The target was scytalone dehydratase from Aspergillaceae.

Target sequence: MSQSPPLQCQNTLFDWAESIDSKSWSQLHSLFAAKISVDYGSLGGVDNNNLSTPEAFVASCANPDKLGNPEISTQHLIGACRWEEVSEKKWSVSFQIRVAHWRSREGGEVLNVNGYGLNTMEFELFEEGWKIVSIKIRGRMMEGDIAALLGA

Starting minibinder sequence: SRRRERIRRRYEPLLDDLRRAKAAGELSDEVENRANNRLFKILVQAEPEDSSDMLRRFAAAATEEHAERLPRQAEDYALAFI

Predicted structure:
């Protein structure tokens, strides 16, 4: 019978989503190891180098022209999760995700974008606890126009 | 495969539309943004090696200004799934 994942890993996945949705960028930063891998799959262009940092990841989200814009709201809805112990100090989760994005415009129109995906996150145990070391983004479909959302 | 062919049938008309708009001098930021949105909806469903080729061909069909912005817009589209 598979062992349950560490509670801290489960809480870190929740905190990852909630930190972005509440725009708690310092909290988001704290969830990551010092060096991480971010794999955007088919959206990653021709660069095969997935190496990144918490600073780079947080900056990409927190940019005031992007999700740092207070007019843009999000909800990261995490669905079913498949947890796997990779080693004594490493766990993995594959999780269904739907990310809602919305923005109210003058005149009352609401712009909506939904991203649908199956993502993977990996965690390693450090002295300070479990940290995110890897995120793999595997999108299925997007509804709406994210460029319009960001530039409205 | 059938999936690759379905994707190609969505992609090639989009690329042709971009080329025509550029040739007509009608490739405004608004037109380019709409085209990019359609592109990334296709790319997300493609195999990575096919996606890379489609992106290169799309950038080559755009104006230099728009092609230079395309990597940033790809990052923005990745935000929709992260």
């Amino acid at each position: 019978m598979s062992q349950s994942p560490p509670l801290q890993c489960q809480n870190t996945l929740f905190d990852w989503a909630e930190s972005i949705d509440s725009k708690s960028w310092s909290q988001l930063h704290s969830l990551f190891a010092a060096k991480i891998s971010v794999d955007y799959g088919s959206l990653g262009g021709v660069d095969n180098n997935n190496l990144s940092t918490p600073e780079a990841f947080v900056a990409s989200c927190a940019n005031p022209d992007k999700l740092g814009n207070p007019e843009i709201s999000t909800q990261h809805l995490i669905g079913a999760c498949r947890w796997e112990e990779v080693s004594e100090k490493k766990w993995s989760v594959s999780f269904q995700i739907r990310v809602a994005h919305w923005r109210s415009r003058e005149g009352g129109e609401v712009l909506n974008v939904n991203g649908y995906g199956l993502n993977t996150m990996e965690f390693e145990l450090f002295e300070e606890g479990w940290k995110i070391v890897s995120i793999k983004i595997r999108g299925r479909m997007m509804e709406g126009d994210i460029a319009a959302l960001l530039g409205a | 495969s059938r999936r690759r062919e379905r994707i190609r049938r969505r992609y090639e008309p989009l690329l042709d539309d971009l080329r025509r708009a550029k040739a007509a001098g009608e490739l405004s930021d608004e037109v380019e943004n709409r085209a990019n949105n359609r592109l990334f909806k296709i790319l997300v469903q493609a195999e990575p090696e096919d996606s890379s080729d489609m992106l290169r061909r799309f950038a080559a069909a755009a104006t230099e200004e728009h092609a230079e912005r395309l990597p940033r817009q790809a990052e923005d589209y990745a935000l929709a799934f992260i």

Every structure and binding outcome here was predicted by computation, and none was measured.

The first candidate combined V44Q and D76I. Binder V44 lay against target L43 and G139, while D76 formed a salt bridge with target K66 and touched L150. When both substitutions were introduced, predicted binding was essentially unchanged, so the starting design stayed. Q44 hydrogen-bonded to the backbone of target R140, and I76 traded the salt bridge for nonpolar contact around I146, A147 and L150. Gains and losses may have cancelled.

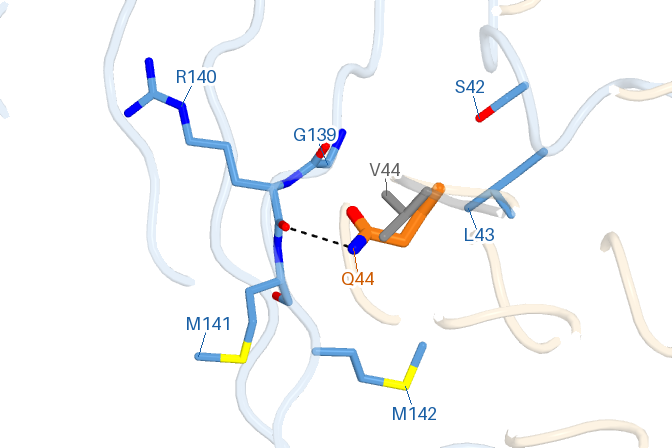
V44Q near target L43, G139 and R140, with the old side chain gray, the new one orange and target residues blue. Each close-up shows one of several predicted models, with close polar atoms joined by dashes; the text counts only contacts that most of the models share.

V44S removed the same valine, along with L55N at a leucine that only grazed target G45. Against the starting design, this candidate ranked lower for predicted binding. Both new residues merely brushed the target, and the contact from position 44 to target L43 disappeared. Serine may have been too small there, though L55N could share the blame.

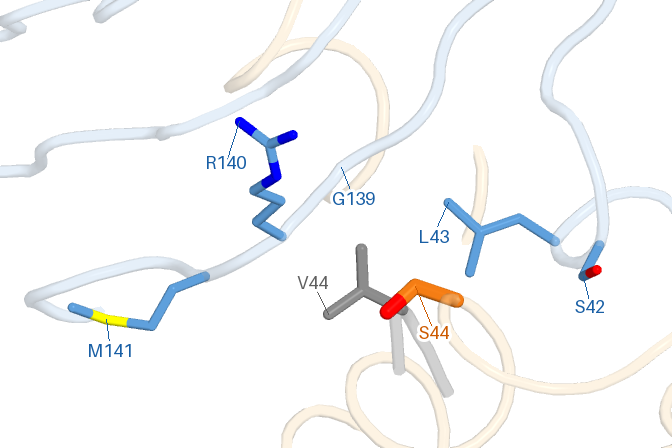
V44S beside target S42, L43 and G139.

P48D and A80L came next. Binder P48 skimmed target S42, and A80, in the last helix, rested against M142. Binding was predicted to be impaired. D48 hydrogen-bonded to the target S42 backbone and L80 reached H101 and I146, but binder K41 lost its hold on target M142. The added bulk may have shifted the binder.

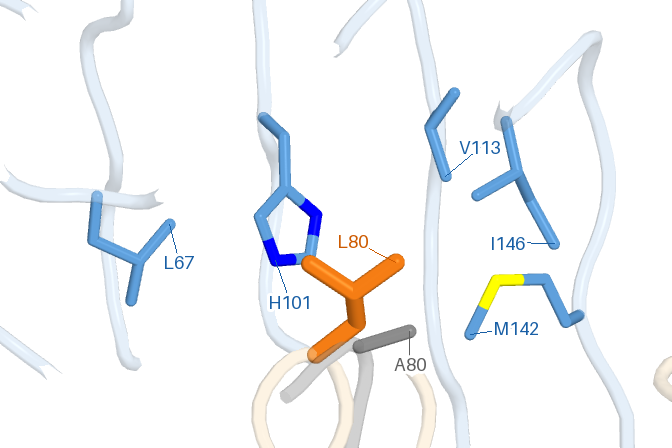
A80L among target H101, M142 and I146.

P48Q alone replaced that proline at the fringe of target S42. Modelled with the target, the variant seemed a far weaker binder. No reliable pose emerged, so contacts could not explain it. Proline restricts the backbone, and here it may have helped set the start of the third helix.

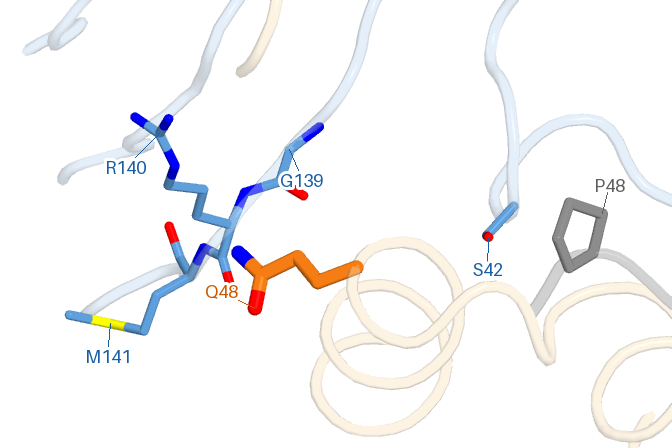
P48Q, laid onto the earlier design's pose, near target S42 and R140.

N37Q lengthened a binder side chain that hydrogen-bonded to the target G144 backbone and touched D145. With this substitution, predicted binding stayed about level, and it was not kept. Q37 only grazed target A147, and binder K41 also lost its contacts. Those interactions were apparently replaceable, perhaps by new ones such as binder Y77 against target L43.

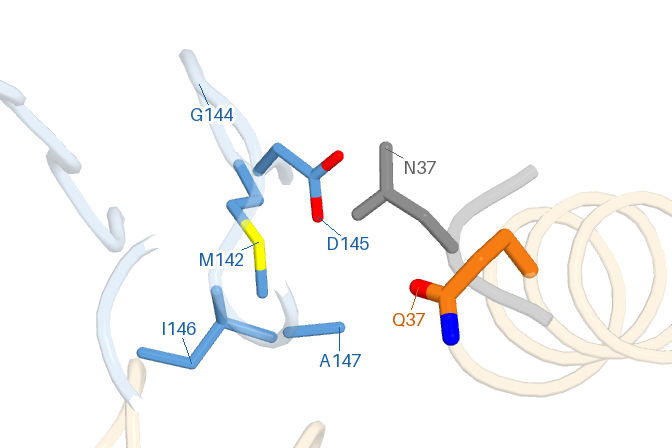
N37Q near target G144, D145 and A147.

S51A and E75N were tried together. Binder S51 hydrogen-bonded to the target S42 backbone, and E75 had only glancing contact with K66. The candidate ranked about equally with the starting design for predicted binding and was set aside. A51 still touched target S42 and N75 had no lasting partner, suggesting that the serine's hydrogen bond mattered little.

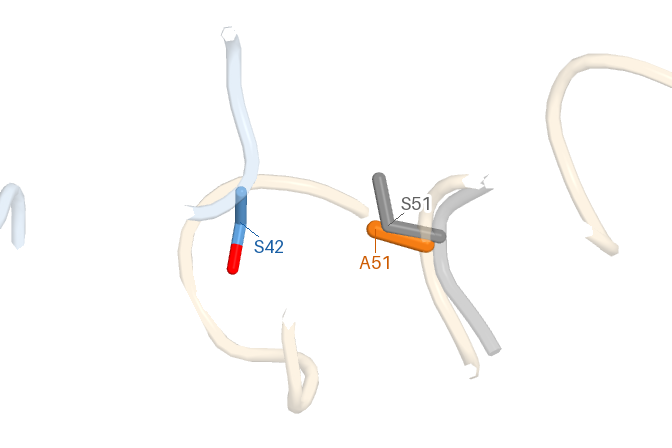
S51A beside target S42.

S28T added a methyl group to a binder loop residue with no persistent target contact. Predicted binding improved, and this became the best design so far. T28 also stayed clear of the target, but the backbones of binder L43 and V44 gained hydrogen bonds to target S42, and binder E49 met V46. The effect was presumably indirect, perhaps through the way the loop positioned the second helix.

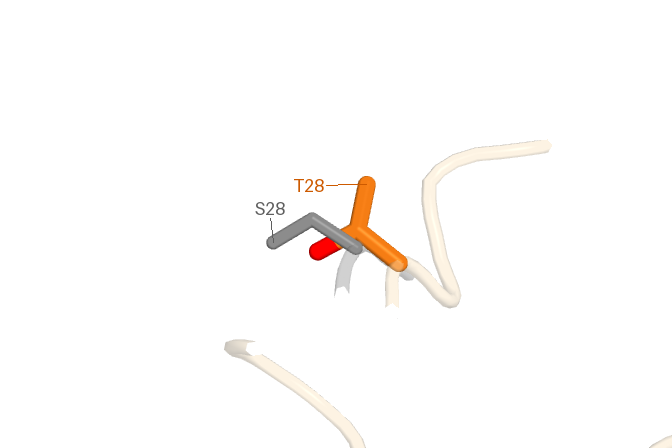
S28T, with no target residue close enough to draw.

On that background came A78R and I82V. Binder A78 touched target Y40, while the terminal I82 sat against W16, F57 and I137, its backbone hydrogen-bonded to H76. The modelled complex suggested a stronger binder, and both substitutions were carried forward with S28T. R78 kept target Y40 and added a hydrogen bond to the L43 backbone, a reach alanine lacks. The smaller V82 lay against target Y40, F57 and I137 and retained the bond to H76. Binder Y77 also gained a hydrogen bond to target D145. A longer polar arm or a snugger terminus could have helped, but neither was tested alone.

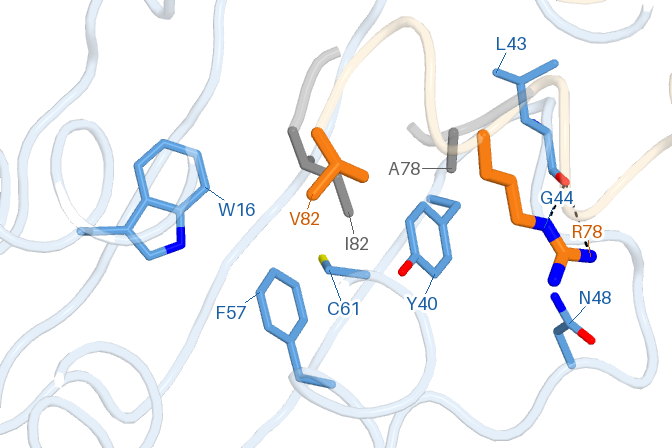
I82V and A78R with target W16, Y40, L43 and F57.

Y77M replaced that tyrosine, which also covered target M142, I146 and A147. When it was introduced into the best design so far, predicted binding weakened. M77 touched target L43 and M142 but gave up D145, I146 and A147. This mixed surface probably suited a broad ring tipped with a hydroxyl.

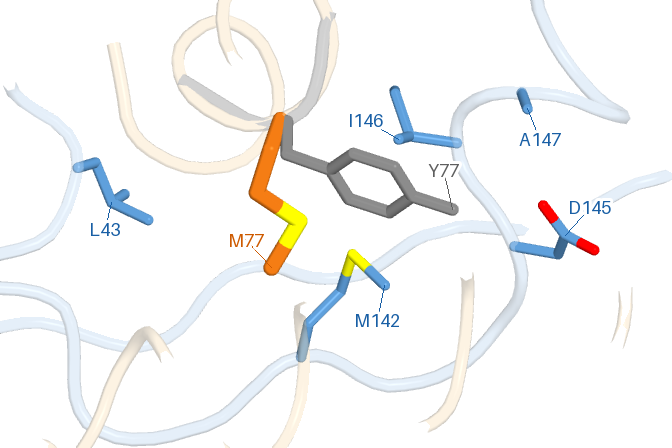
Y77M near target L43, M142, D145 and I146.

L79I was paired with A80L. Binder L79 leaned on target K66, its backbone hydrogen-bonded to H101, and A80 now touched M142 and I146. The candidate ranked far below the best design so far for predicted binding. I79 spread to target S60 and C61, while L80 took over the H101 bond and reached L149. Binder D76 and Y77 lost contacts, hinting that the helix had been displaced.

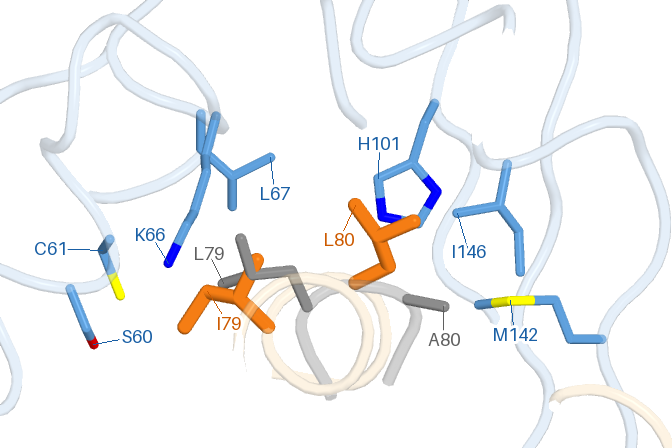
A80L and L79I with target C61, K66, H101 and M142.

A80L was then made by itself, at the alanine facing target M142 and I146. Binding was predicted to be severely impaired. L80 added target H101 and V113, yet binder Y77 lost its bond to D145 and D76 lost A147. The leucine alone was enough for a large predicted loss, probably because the space was too tight to hold it without disturbing its neighbours.

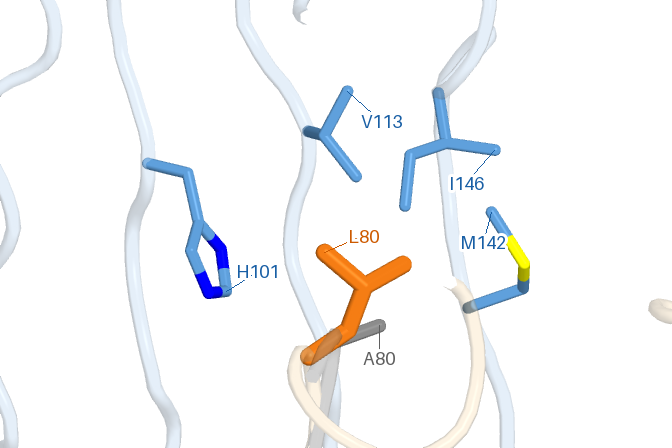
A80L among target H101, V113, M142 and I146.

Another candidate joined A80L to F81L. The binder's F81 ring was nestled among target L43, G115, Y116, G139, M141 and M142. In the model, this variant looked a much weaker binder. L81 no longer reached target Y116 or M141, and L80 met H101 but lost M142. Shrinking the adjacent residue evidently did not offset the bulk at 80.

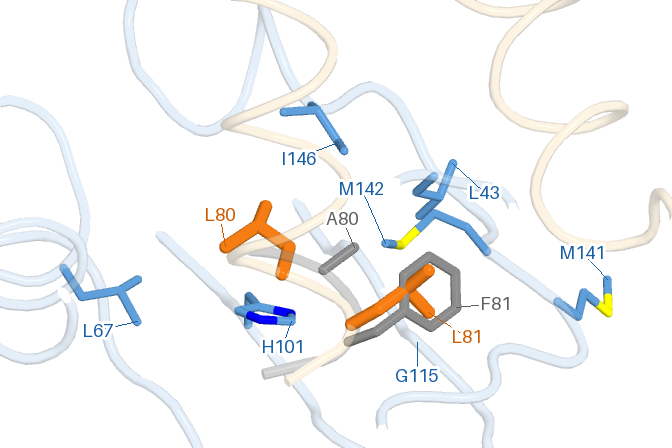
F81L and A80L with target L43, H101, M141 and M142.

A80Q offered target M142 and I146 a flexible polar side chain in place of the methyl. With glutamine there, predicted binding fell. Q80 hydrogen-bonded to the backbones of target N114 and E143, but binder D76 and Y77 both left A147. Since polar and nonpolar replacements both fared worse, size was the likely problem.

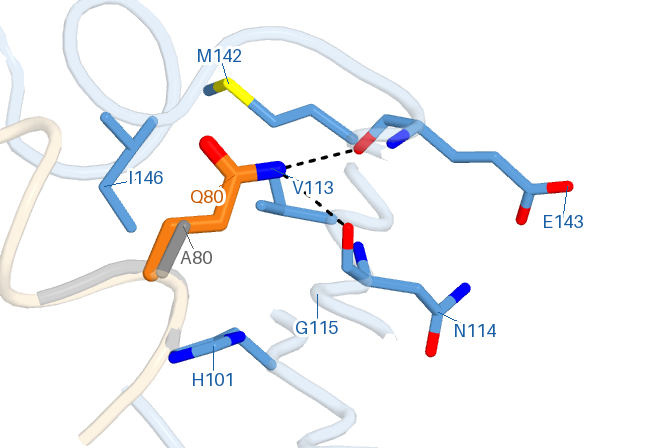
A80Q near target N114, M142, E143 and I146.

N37A and F81L trimmed the asparagine touching target D145 and the ring lying among L43, Y116 and M142. Compared with the best design so far, the pair ranked lower for predicted binding. A37 fell out of contact, and L81 again missed target Y116 and M141. An underfilled pocket seemed the likelier cause, given the earlier tolerance at 37, though the two were not separated.

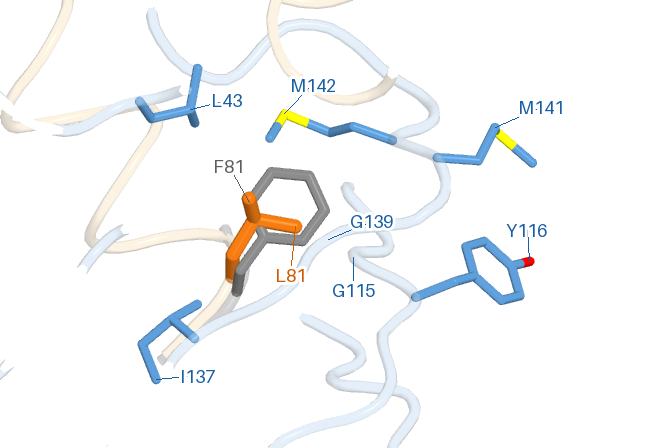
F81L among target L43, Y116, M141 and M142.

V44S returned alongside V82H. Binder V44 touched target L43 and G139, and V82 met Y40, F57 and I137. Predicted binding dropped sharply. S44 kept only target L43, while H82 hydrogen-bonded to Y40 but lost F57 and I137. A polar ring probably suited that hydrophobic recess poorly, and the serine may have added to the cost.

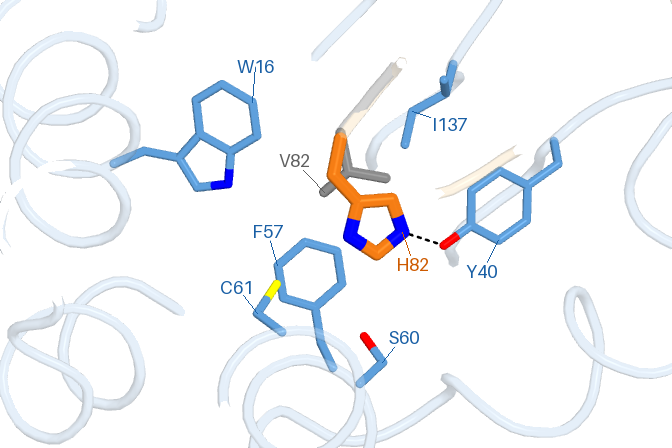
V82H near target Y40, F57 and I137.

D53R reversed a binder charge that had no steady target partner, and A80L again replaced the alanine against target M142 and I146. The modelled variant appeared to bind more weakly. R53 made no lasting contact, and L80 pressed into target L67, H101 and V113 as binder Y77 lost D145. The predicted drop was smaller than with A80L alone, for no obvious reason in the contacts.

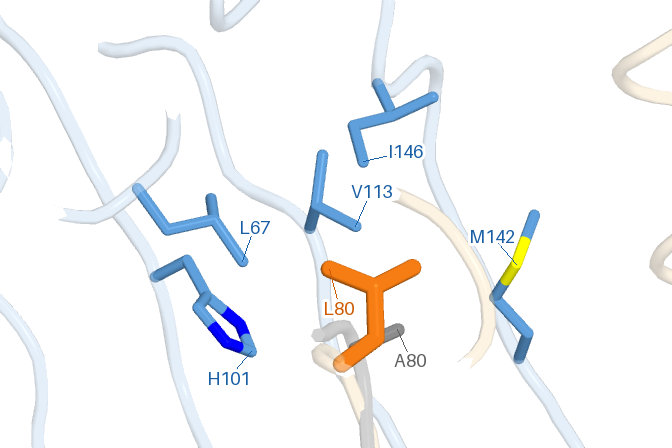
A80L among target L67, H101, V113 and M142.

N37A was also combined with A80L, altering the residues facing target D145 and the M142 and I146 pair, respectively. Together they greatly weakened predicted binding. A37 had no stable partner and L80 again reached target H101 and V113. Crowding at 80 could have accounted for the whole result.

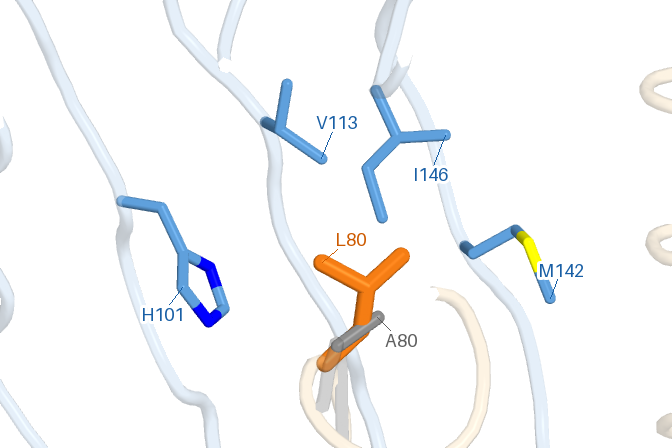
A80L beside target H101, V113, M142 and I146.

F40R and L79Y changed a binder phenylalanine that brushed target L43 and the leucine against K66. This candidate ranked far lower for predicted binding than the best design so far. R40 made no sustained contact, while Y79 hydrogen-bonded to the target S60 backbone and touched K66 and L67. Binder S51 came away from target S42. The tyrosine may have been too large, or F40 may have supported the binder's own fold.

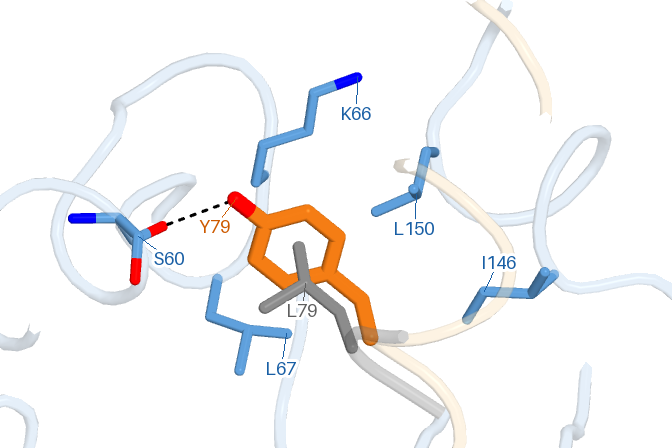
L79Y near target S60, K66 and L67.

L43S and Q45Y altered the binder's second helix, where the L43 backbone hydrogen-bonded to target S42 and Q45 to the target R140 backbone. Binding was predicted to be heavily impaired. Both bonds vanished, leaving S43 just grazing target S42 and Y45 skimming R140 and M141. Losing these polar anchors plausibly loosened the helix, though each substitution's share was unresolved.

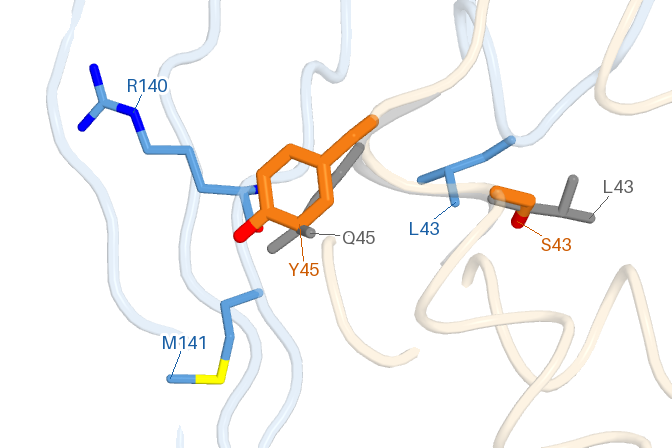
Q45Y and L43S near target L43, R140 and M141.

The best design overall carried S28T, A78R and I82V. It had a confidently modelled interface and ranked far above the start for predicted binding.

Final sequence: SRRRERIRRRYEPLLDDLRRAKAAGELTDEVENRANNRLFKILVQAEPEDSSDMLRRFAAAATEEHAERLPRQAEDYRLAFV

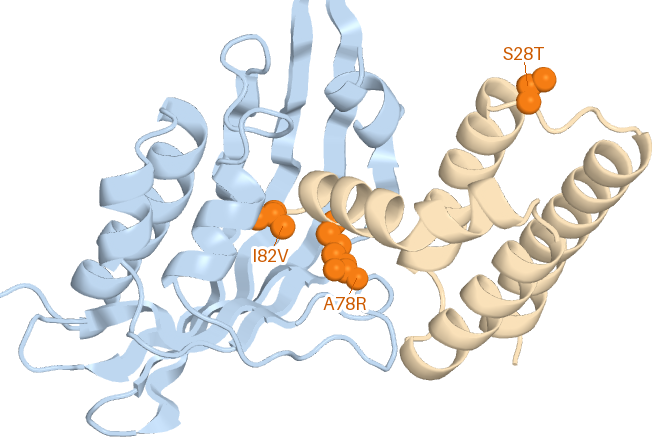
The whole final complex, with the target pale blue, the binder pale orange and side chains that differ from the start as orange spheres.

For this target, the predictions favor a closely fitted binder C-terminus. That means tyrosine at 77 spanning target M142, I146 and D145, alanine at 80, an aromatic ring at 81 reaching Y116 and M141, and a compact hydrophobic residue at 82 against F57 and I137. Arginine at 78, bonding to the target L43 backbone, and leucine at 79 beside K66 complete the segment, although the evidence for 78, 79, 81 and 82 came from paired substitutions. A second patch, binder 43 to 45, appears to need its hydrogen bonds to target S42 and R140 and something larger than serine at 44. The models also favor threonine at 28 and proline at 48, while 37, 51, 75 and 76 look more forgiving. The clearest thing to avoid is bulk at 80, where extra contacts repeatedly came with weaker predicted binding.